Designing a minibinder against a DUF1579 domain-containing protein from the Terrabacteria group

Target sequence: MAETIDEAREAAATTQAPTRNPGLKALEKLVGTWKVSGETKGQLVYEWMEGGFFLIARGDTEQGGKRTKHIEIIGYDHEAGAEPANVLTSRLYTDQGDTLSYTHEVDDKGVTSWFGAKGSPAAFRARWIDDDTLSGAWEWPGGGYTLTLSRIKPSGAR

Starting binder: SFSEEEIRIIARVLSSVFKPKGNWIVTFQIISIVMNSEDKKQLLEKLSKFLESNDMDNAKKVIEALSKANSPDELFKLFKEFSKE

A model of the two together, with the target as the first chain:
């Protein structure tokens, strides 16, 4: 009658892992450690959070003499039980306690990011020069800055 | 709340005056204040608090000018005035 344990076991056995949004595949090229150069200098580290649904960026950068550390969480957000978002977004947390939000479009050729929503006056456009070099710029009314990410090869184990 | 055009004008004025070149965090914090403020009063309050630690002399002049602007045309005049360098 109540085969609750058997039903849960059978459901778990037939449950597939949640499907990742196909747009996440384009983020794989970002995985790794990067030297940042140009008007912004420092280091960015990108790694998948366990599960592969969110990419975590950790930055330690300097611009104009101001050093900033930050964490950015990138993915297709949704509330539990709601439909997953179909827009790639991120939230960035700084060592000054501020939060910033971005929208992204990423493909095999490069990255476009808007501060806030798509169409924002502040936008970033970058292109892959090769598999180890991403180069681009932020632009907004009255200003902007350039940056290049160059992959740092992992040192030997241990 | 500000219209999209008003936001673009305000962001351009602030970016020109505070010379955020070389400090992307300050730039985006200012843009965030503009985009997330519900009205002119809230904008000026948040901006005043934020700018205390940056360029106080320039900040006071900009805040005073923005407080007097009552239309998109006046915001455009501010932009031209501050963009001359």
């Amino acid at each position: 009658m109540a085969e609750t344990i058997d039903e849960a076991r059978e459901a778990a056995a037939t449950t597939q892992a949640p499907t990742r949004n196909p747009g996440l595949k384009a983020l794989e090229k970002l995985v790794g450690t990067w030297k940042v150069s140009g008007e912004t200098k420092g280091q960015l580290v990108y790694e998948w959070m366990e599960g592969g649904f969110f990419l975590i960026a950790r930055g330690d950068t300097e611009q104009g003499g101001k050093r900033t550390k930050h964490i950015e969480i990138i993915g297709y957000d949704h509330e539990a039980g709601a439909e997953p978002a179909n827009v790639l977004t991120s939230r960035l947390y700084t060592d000054q306690g501020d939060t910033l939000s971005y929208t992204h479009e990423v493909d095999d050729k490069g990255v476009t990011s808007w501060f806030g929503a798509k169409g924002s006056p502040a936008a970033f456009r970058a292109r892959w020069i090769d598999d180890d070099t991403l180069s681009g710029a932020w632009e907004w009314p009255g200003g902007g800055y350039t940056l290049t990410l160059s992959r740092i090869k992992p040192s030997g184990a241990r | 709340s500000f219209s999209e055009e008003e936001i673009r004008i305000i962001a351009r004025v602030l970016s020109s005056v505070f010379k955020p070149k070389g400090n992307w965090i300050v730039t985006f914090q200012i843009i965030s204040i503009v985009m997330n403020s519900e009205d002119k009063k809230q904008l000026l309050e948040k901006l005043s608090k934020f700018l205390e630690s940056n360029d106080m002399d320039n900040a006071k002049k900009v805040i005073e000018a923005l407080s007097k602007a009552n239309s998109p045309d006046e915001l455009f005049k501010l932009f031209k005035e501050f963009s001359k360098e």

All structures and changes in binding described here were predicted by a model rather than measured.

The first mutant combined R12L, G22T and S32A. In the starting binder, which served as the template, Arg12 lay against target Pro141, Gly22 grazed target Gln63 and Gly64, and Ser32 rested on target Phe115. Together the mutations were expected to hurt binding. The model could not place this mutant reliably, so no single mutation could be blamed.

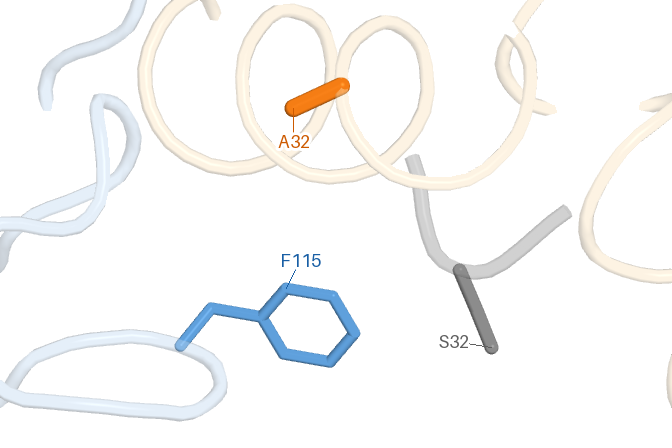
S32A beside target Phe115, with the mutant laid onto the template's pose, the old side chain in gray, the new one in orange and the target in blue. Here and below, any dashes link polar atoms that lie close in one sampled model; the text goes by what most predictions agree on, which may be fewer bonds.

R8L, A11Y and P20Y all fell in the binder's first helix. Arg8 brushed target Pro121 and Pro141, Ala11 just reached Pro141, and Pro20 had no lasting contact. Predicted binding stayed about level, and the template was kept. The pose was uncertain, leaving it unclear whether the new hydrophobic side chains reached the target.

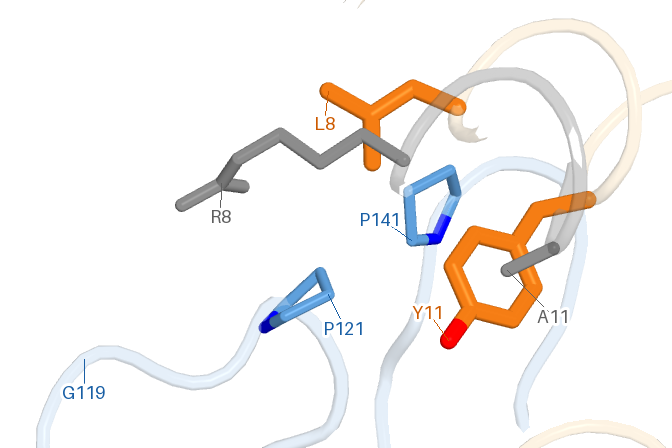
R8L and A11Y with target Gly119, Pro121 and Pro141.

I25L and F28N altered the second helix, where Ile25 sat against target Thr68 and Thr94, and Phe28 against target Leu100, Phe115 and Trp138. This pair was expected to hurt and was dropped. No dependable pose emerged. A small polar asparagine would plausibly cover that hydrophobic patch poorly, although I25L may also have contributed.

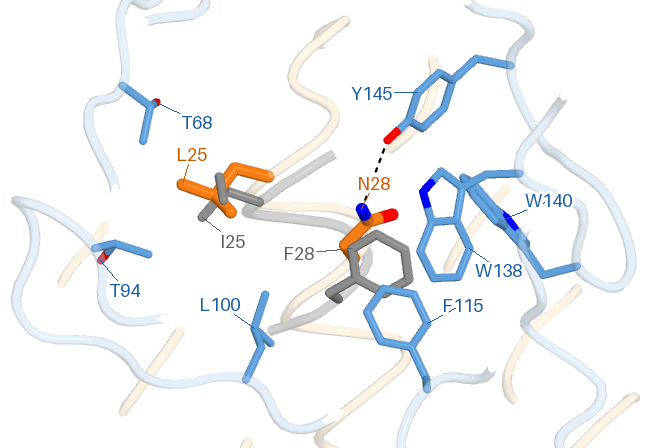
F28N and I25L with target residues including Thr68, Thr94, Leu100, Phe115 and Trp138.

S3T changed a loop serine near the binder's N terminus that had no regular contact with the target. It was expected to make little difference and was not adopted. The pose was again uncertain, but a conservative change away from the interface offered little reason for a shift.

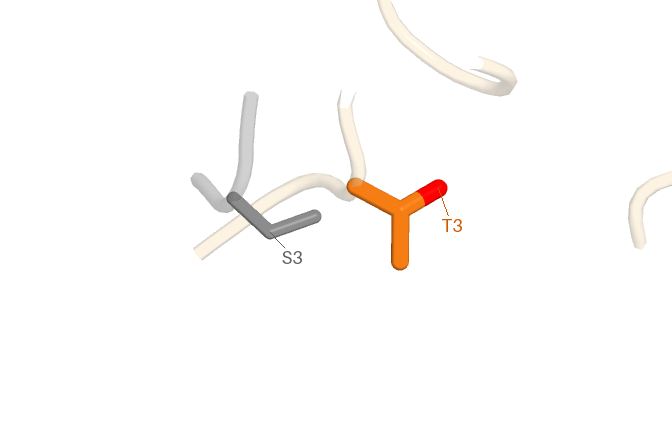
S3T, with no target residue close enough to be drawn.

The next mutant paired T27M with N54Q. Thr27, in the second helix, leaned on target Trp140, while Asn54, in the third, was clear of the interface. The pair was expected to help greatly, and this mutant became the template. Met27 still met Trp140, Gln54 stayed out of contact, and binder Gln29 now touched target Leu100. Methionine's flexible, sulfur-containing side chain suits an aromatic face and generally favors a helix more than threonine does. T27M was therefore the likelier cause, though it was never tested alone.

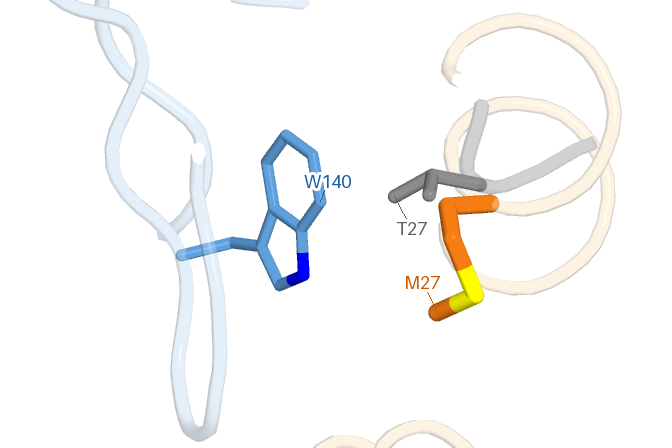
T27M beside target Trp140.

F28Y, I31V and M35I ran along one face of the second helix. Phe28 contacted target Leu100, Phe115, Trp138 and Trp140, Ile31 shared Phe115 and Trp140, and Met35 reached target Pro121. The combination was expected to hurt badly and was discarded. The model found no convincing pose. An added hydroxyl, a shorter side chain and a new branch near the backbone could each have disturbed this nonpolar face.

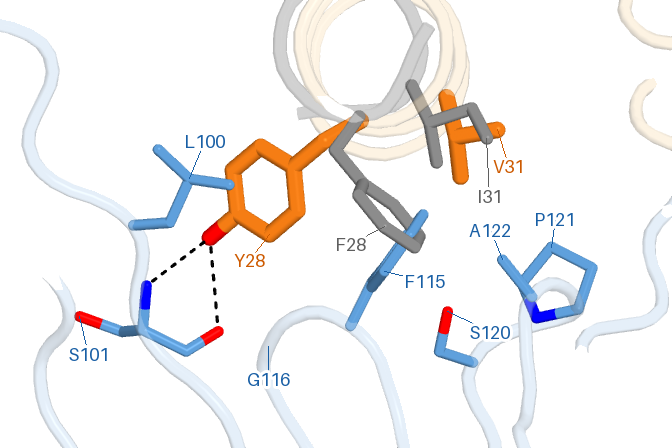
F28Y and I31V with target residues including Leu100, Phe115, Pro121 and Ala122.

Q29N shortened a second-helix side chain that lay against target Leu100 in the template. This was expected to help, and it was carried forward. Asn29 formed a hydrogen bond with target Asp98, a partner Gln29 had had in the starting binder, and binder Lys19 picked up a contact with target Gly143. The shorter amide probably held its donor group in a better position for the carboxylate.

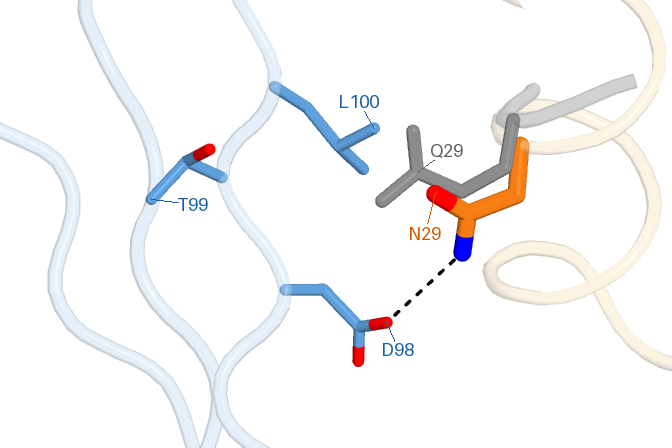
Q29N with target Asp98, Thr99 and Leu100.

I25V and S32D came next. Ile25 touched target Thr68, Thr94 and Asp98, and Ser32 still rested on target Phe115. The model expected the pair to help, and both entered the template. Val25 and Asp32 kept the same partners, while binder Trp24 gained target Thr68 and binder Ile31 gained target Ala122. The smaller valine may have let the helix settle closer, but its effect could not be separated from that of Asp32, whose own contact suggested no clear benefit.

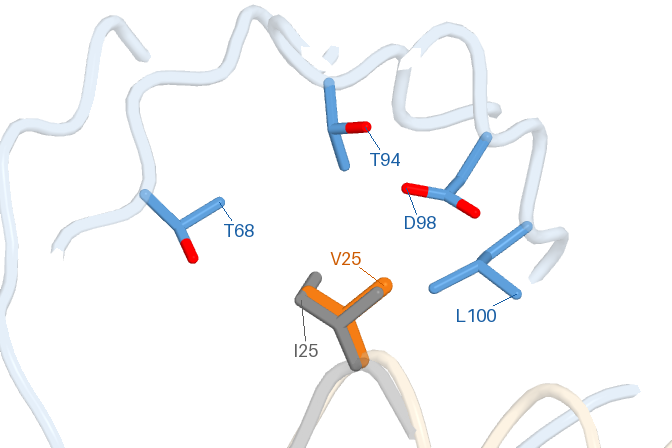
I25V with target Thr68, Thr94, Asp98 and Leu100.

W24E and M35L changed opposite ends of the binder's contact stretch on the second helix. Trp24 spread across target Gln63, Thr68, His70, Leu92 and Tyr145, and made a backbone hydrogen bond with Gln63. Met35 lay on target Phe115 and Pro121. These mutations were expected to hurt severely and were not kept. Glu24 retained only Tyr145, Leu35 retained only Pro121, and binder Val25 lost target Thr68. Trading a broad aromatic ring for a small charged group probably did most of the damage.

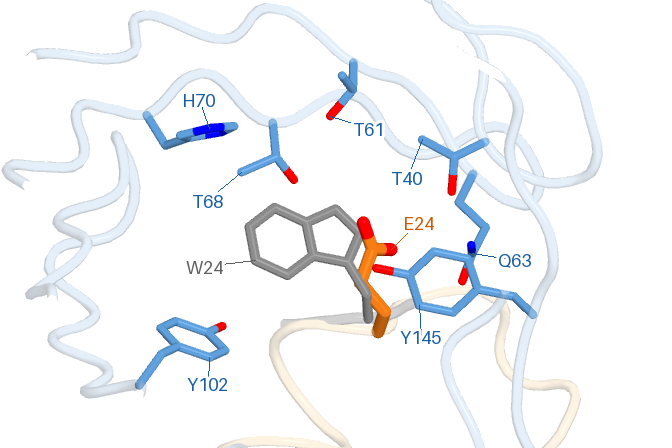
W24E with target residues including Gln63, Thr68, His70 and Tyr145.

Another mutant combined S15A, N23D and F28Y. Ser15, in the first helix, hydrogen-bonded to target Trp140 and the backbone of target Gly142. Loop residue Asn23 skimmed target Gln63, Lys66 and Thr68, and Phe28 occupied its hydrophobic patch. The set was expected to hurt heavily, so the template stood. No reliable pose was obtained. Alanine lacks the hydroxyl for serine's side-chain hydrogen bonds, a plausible cost that could not be disentangled from the other mutations.

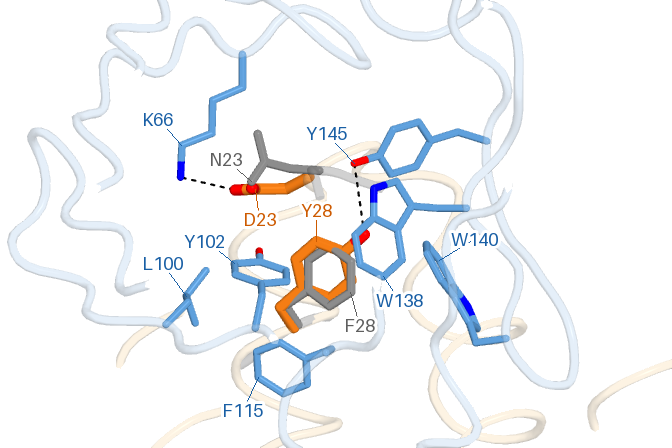
F28Y and N23D with target residues including Lys66, Leu100, Phe115 and Trp138.

A11I, N23Y and M35L were then made together. Ala11 touched target Pro141, Asn23 had only its glancing contacts, and Met35 lay on target Phe115 and Pro121. The trio was expected to help and became the new template. Ile11 reached target Pro121 and Trp140 as well as Pro141, Tyr23 lay against target Lys66, and Leu35 kept both of methionine's partners. The larger side chains at 11 and 23 probably covered more nonpolar surface, though neither was tested separately. Leucine's presence here also pointed to W24E as the main problem in the earlier pair.

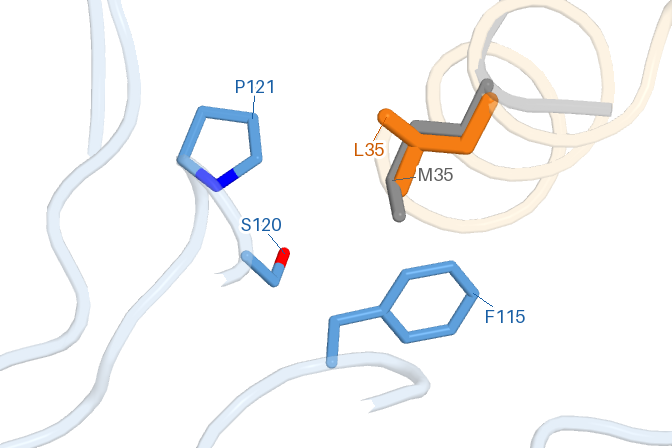
M35L with target Phe115, Ser120 and Pro121.

In the mutant carrying R8M, V25F and F28Y, the replaced residues were Arg8, now resting on target Pro121 and Pro141, Val25, against target Asp98, and Phe28, on its usual patch. This mutant was expected to hurt binding greatly and was set aside. Met8 kept both prolines, and Tyr28 hydrogen-bonded to target Trp138 and Tyr145 but left Trp140. Phe25 reached target Thr68, His70, Leu92 and Thr94, while binder Trp24 lost Thr68 and Leu92. The bulky phenylalanine seemed to compete for the tryptophan's space, though F28Y may have added to the loss.

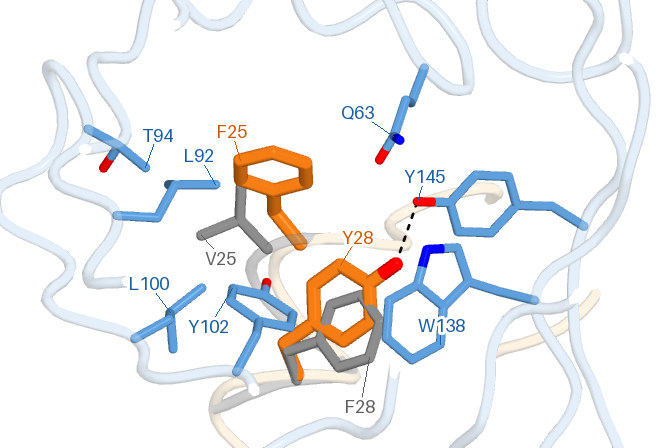
F28Y and V25F with target residues including Leu92, Thr94, Trp138 and Tyr145.

W24M changed only the tryptophan that spanned target Gln63, Thr68, His70, Leu92 and Tyr145. It was expected to hurt, and Trp24 stayed. Met24 preserved the backbone hydrogen bond and the contacts with Gln63 and Tyr145, but missed Thr68, His70 and Leu92. A new contact between binder Arg12 and target Gly142 did not compensate. Hydrophobicity alone was apparently insufficient without the breadth of the indole ring.

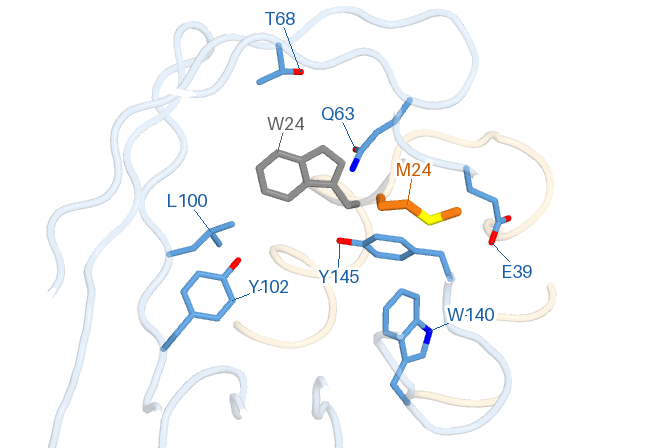
W24M with target residues including Gln63, Thr68 and Tyr145.

S16I and L44V altered residues of the first and third helices, neither in steady contact with the target. They were expected to leave binding much as it was and were not retained. Ile16 only grazed target Gly142 and Val44 remained out of contact, so there was probably too little new surface to matter.

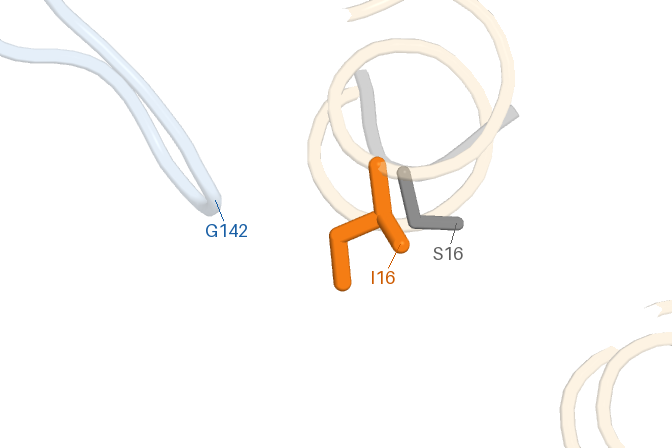
S16I near target Gly142.

I9A trimmed a first-helix residue that had no consistent target partner. Its expected effect was negligible, and the template was unchanged. Ala9 likewise stayed off the target. Binder Arg12 again picked up target Gly142, apparently a contact of little consequence.

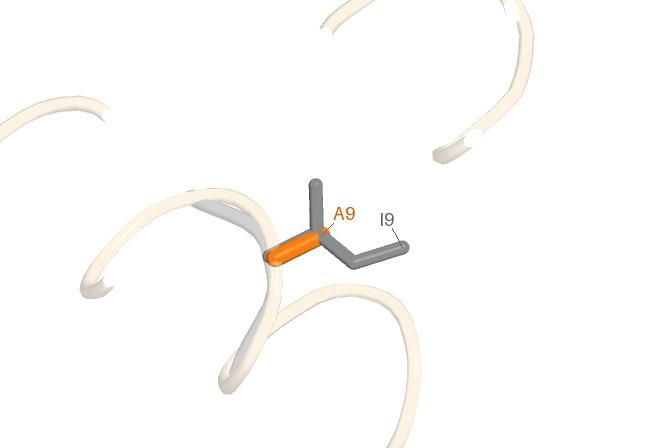
I9A, with no target residue near enough to be shown.

I7V, W24Y and L35F formed the next mutant. Ile7 brushed target Pro121, Trp24 held its broad site, and Leu35 lay on target Phe115 and Pro121. The model expected these to hurt, and none was kept. Tyr24 gained a hydrogen bond to target Thr61 and held on to Gln63 and Tyr145 but, like methionine, missed Thr68, His70 and Leu92. Val7 still brushed Pro121, Phe35 added target Ser120, and binder Ile11 lost Pro121. The smaller ring at 24 was a likely cause, possibly joined by crowding from Phe35.

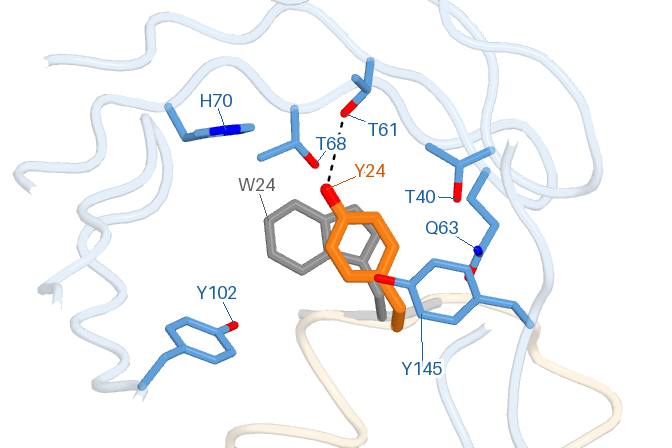
W24Y with target residues including Thr61, Gln63, Thr68, His70 and Tyr145.

F28Y was also made on its own, adding a hydroxyl to the ring that contacted target Leu100, Phe115, Trp138 and Trp140. It was expected to hurt, and Phe28 was retained. Tyr28 kept those partners, added target Tyr102 and Tyr145, and hydrogen-bonded to Trp138 and Tyr145, while binder Arg12 gained target Gly142. The contacts thus did not explain the result. Burying the hydroxyl may have cost more than its hydrogen bonds returned, consistent with the poorer prediction for every mutant containing F28Y.

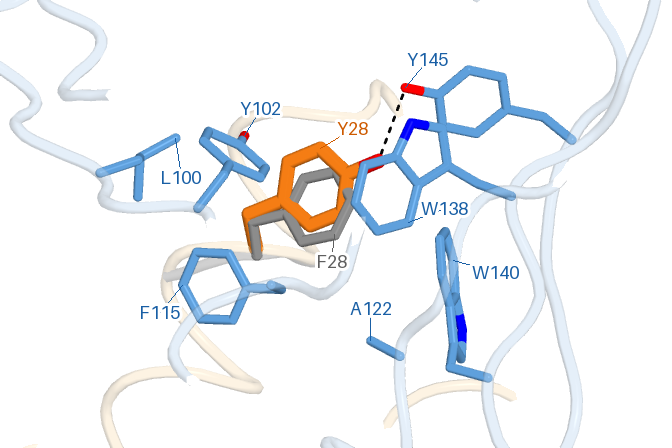
F28Y with target residues including Leu100, Tyr102, Phe115, Trp138, Trp140 and Tyr145.

The best design overall carried A11I, N23Y, I25V, T27M, Q29N, S32D, M35L and N54Q. It was predicted to bind far better than the starting binder, and its interface was modelled with confidence.

Final binder: SFSEEEIRIIIRVLSSVFKPKGYWVVMFNIIDIVLNSEDKKQLLEKLSKFLESQDMDNAKKVIEALSKANSPDELFKLFKEFSKE

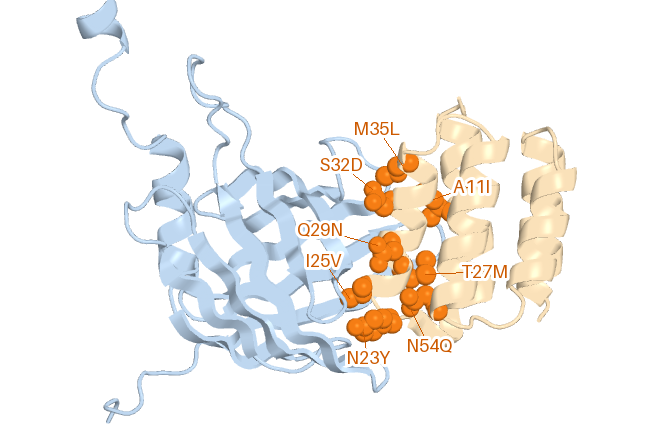
The whole final complex, with the target in pale blue, the binder in pale orange and the side chains that differ from the start as orange spheres.

The predictions favored a binder whose second helix laid two aromatic anchors on the target's strands. Position 24 called for tryptophan, spanning target Gln63, Thr68, His70, Leu92 and Tyr145, and position 28 for phenylalanine, against target Leu100, Phe115, Trp138 and Trp140. Around them, the favored binder had nonpolar Met27, Ile31 and Leu35 covering target Trp140, Phe115 and Pro121, a compact valine at 25, and a short amide at 29 to hydrogen-bond with target Asp98.

On the first helix, the favored binder placed Ile11 against target Pro121, Trp140 and Pro141, and kept Ser15 for hydrogen bonds to Trp140 and the Gly142 backbone. Its loop residue Tyr23 lay on target Lys66. Apart from positions 24, 28 and 29, these preferences rested on mutations made in groups and were less certain. The predictions argued against smaller or charged replacements for Trp24, polar groups at 28 even when they formed hydrogen bonds, and probably bulk at 25, while changes confined to noncontacting positions offered little.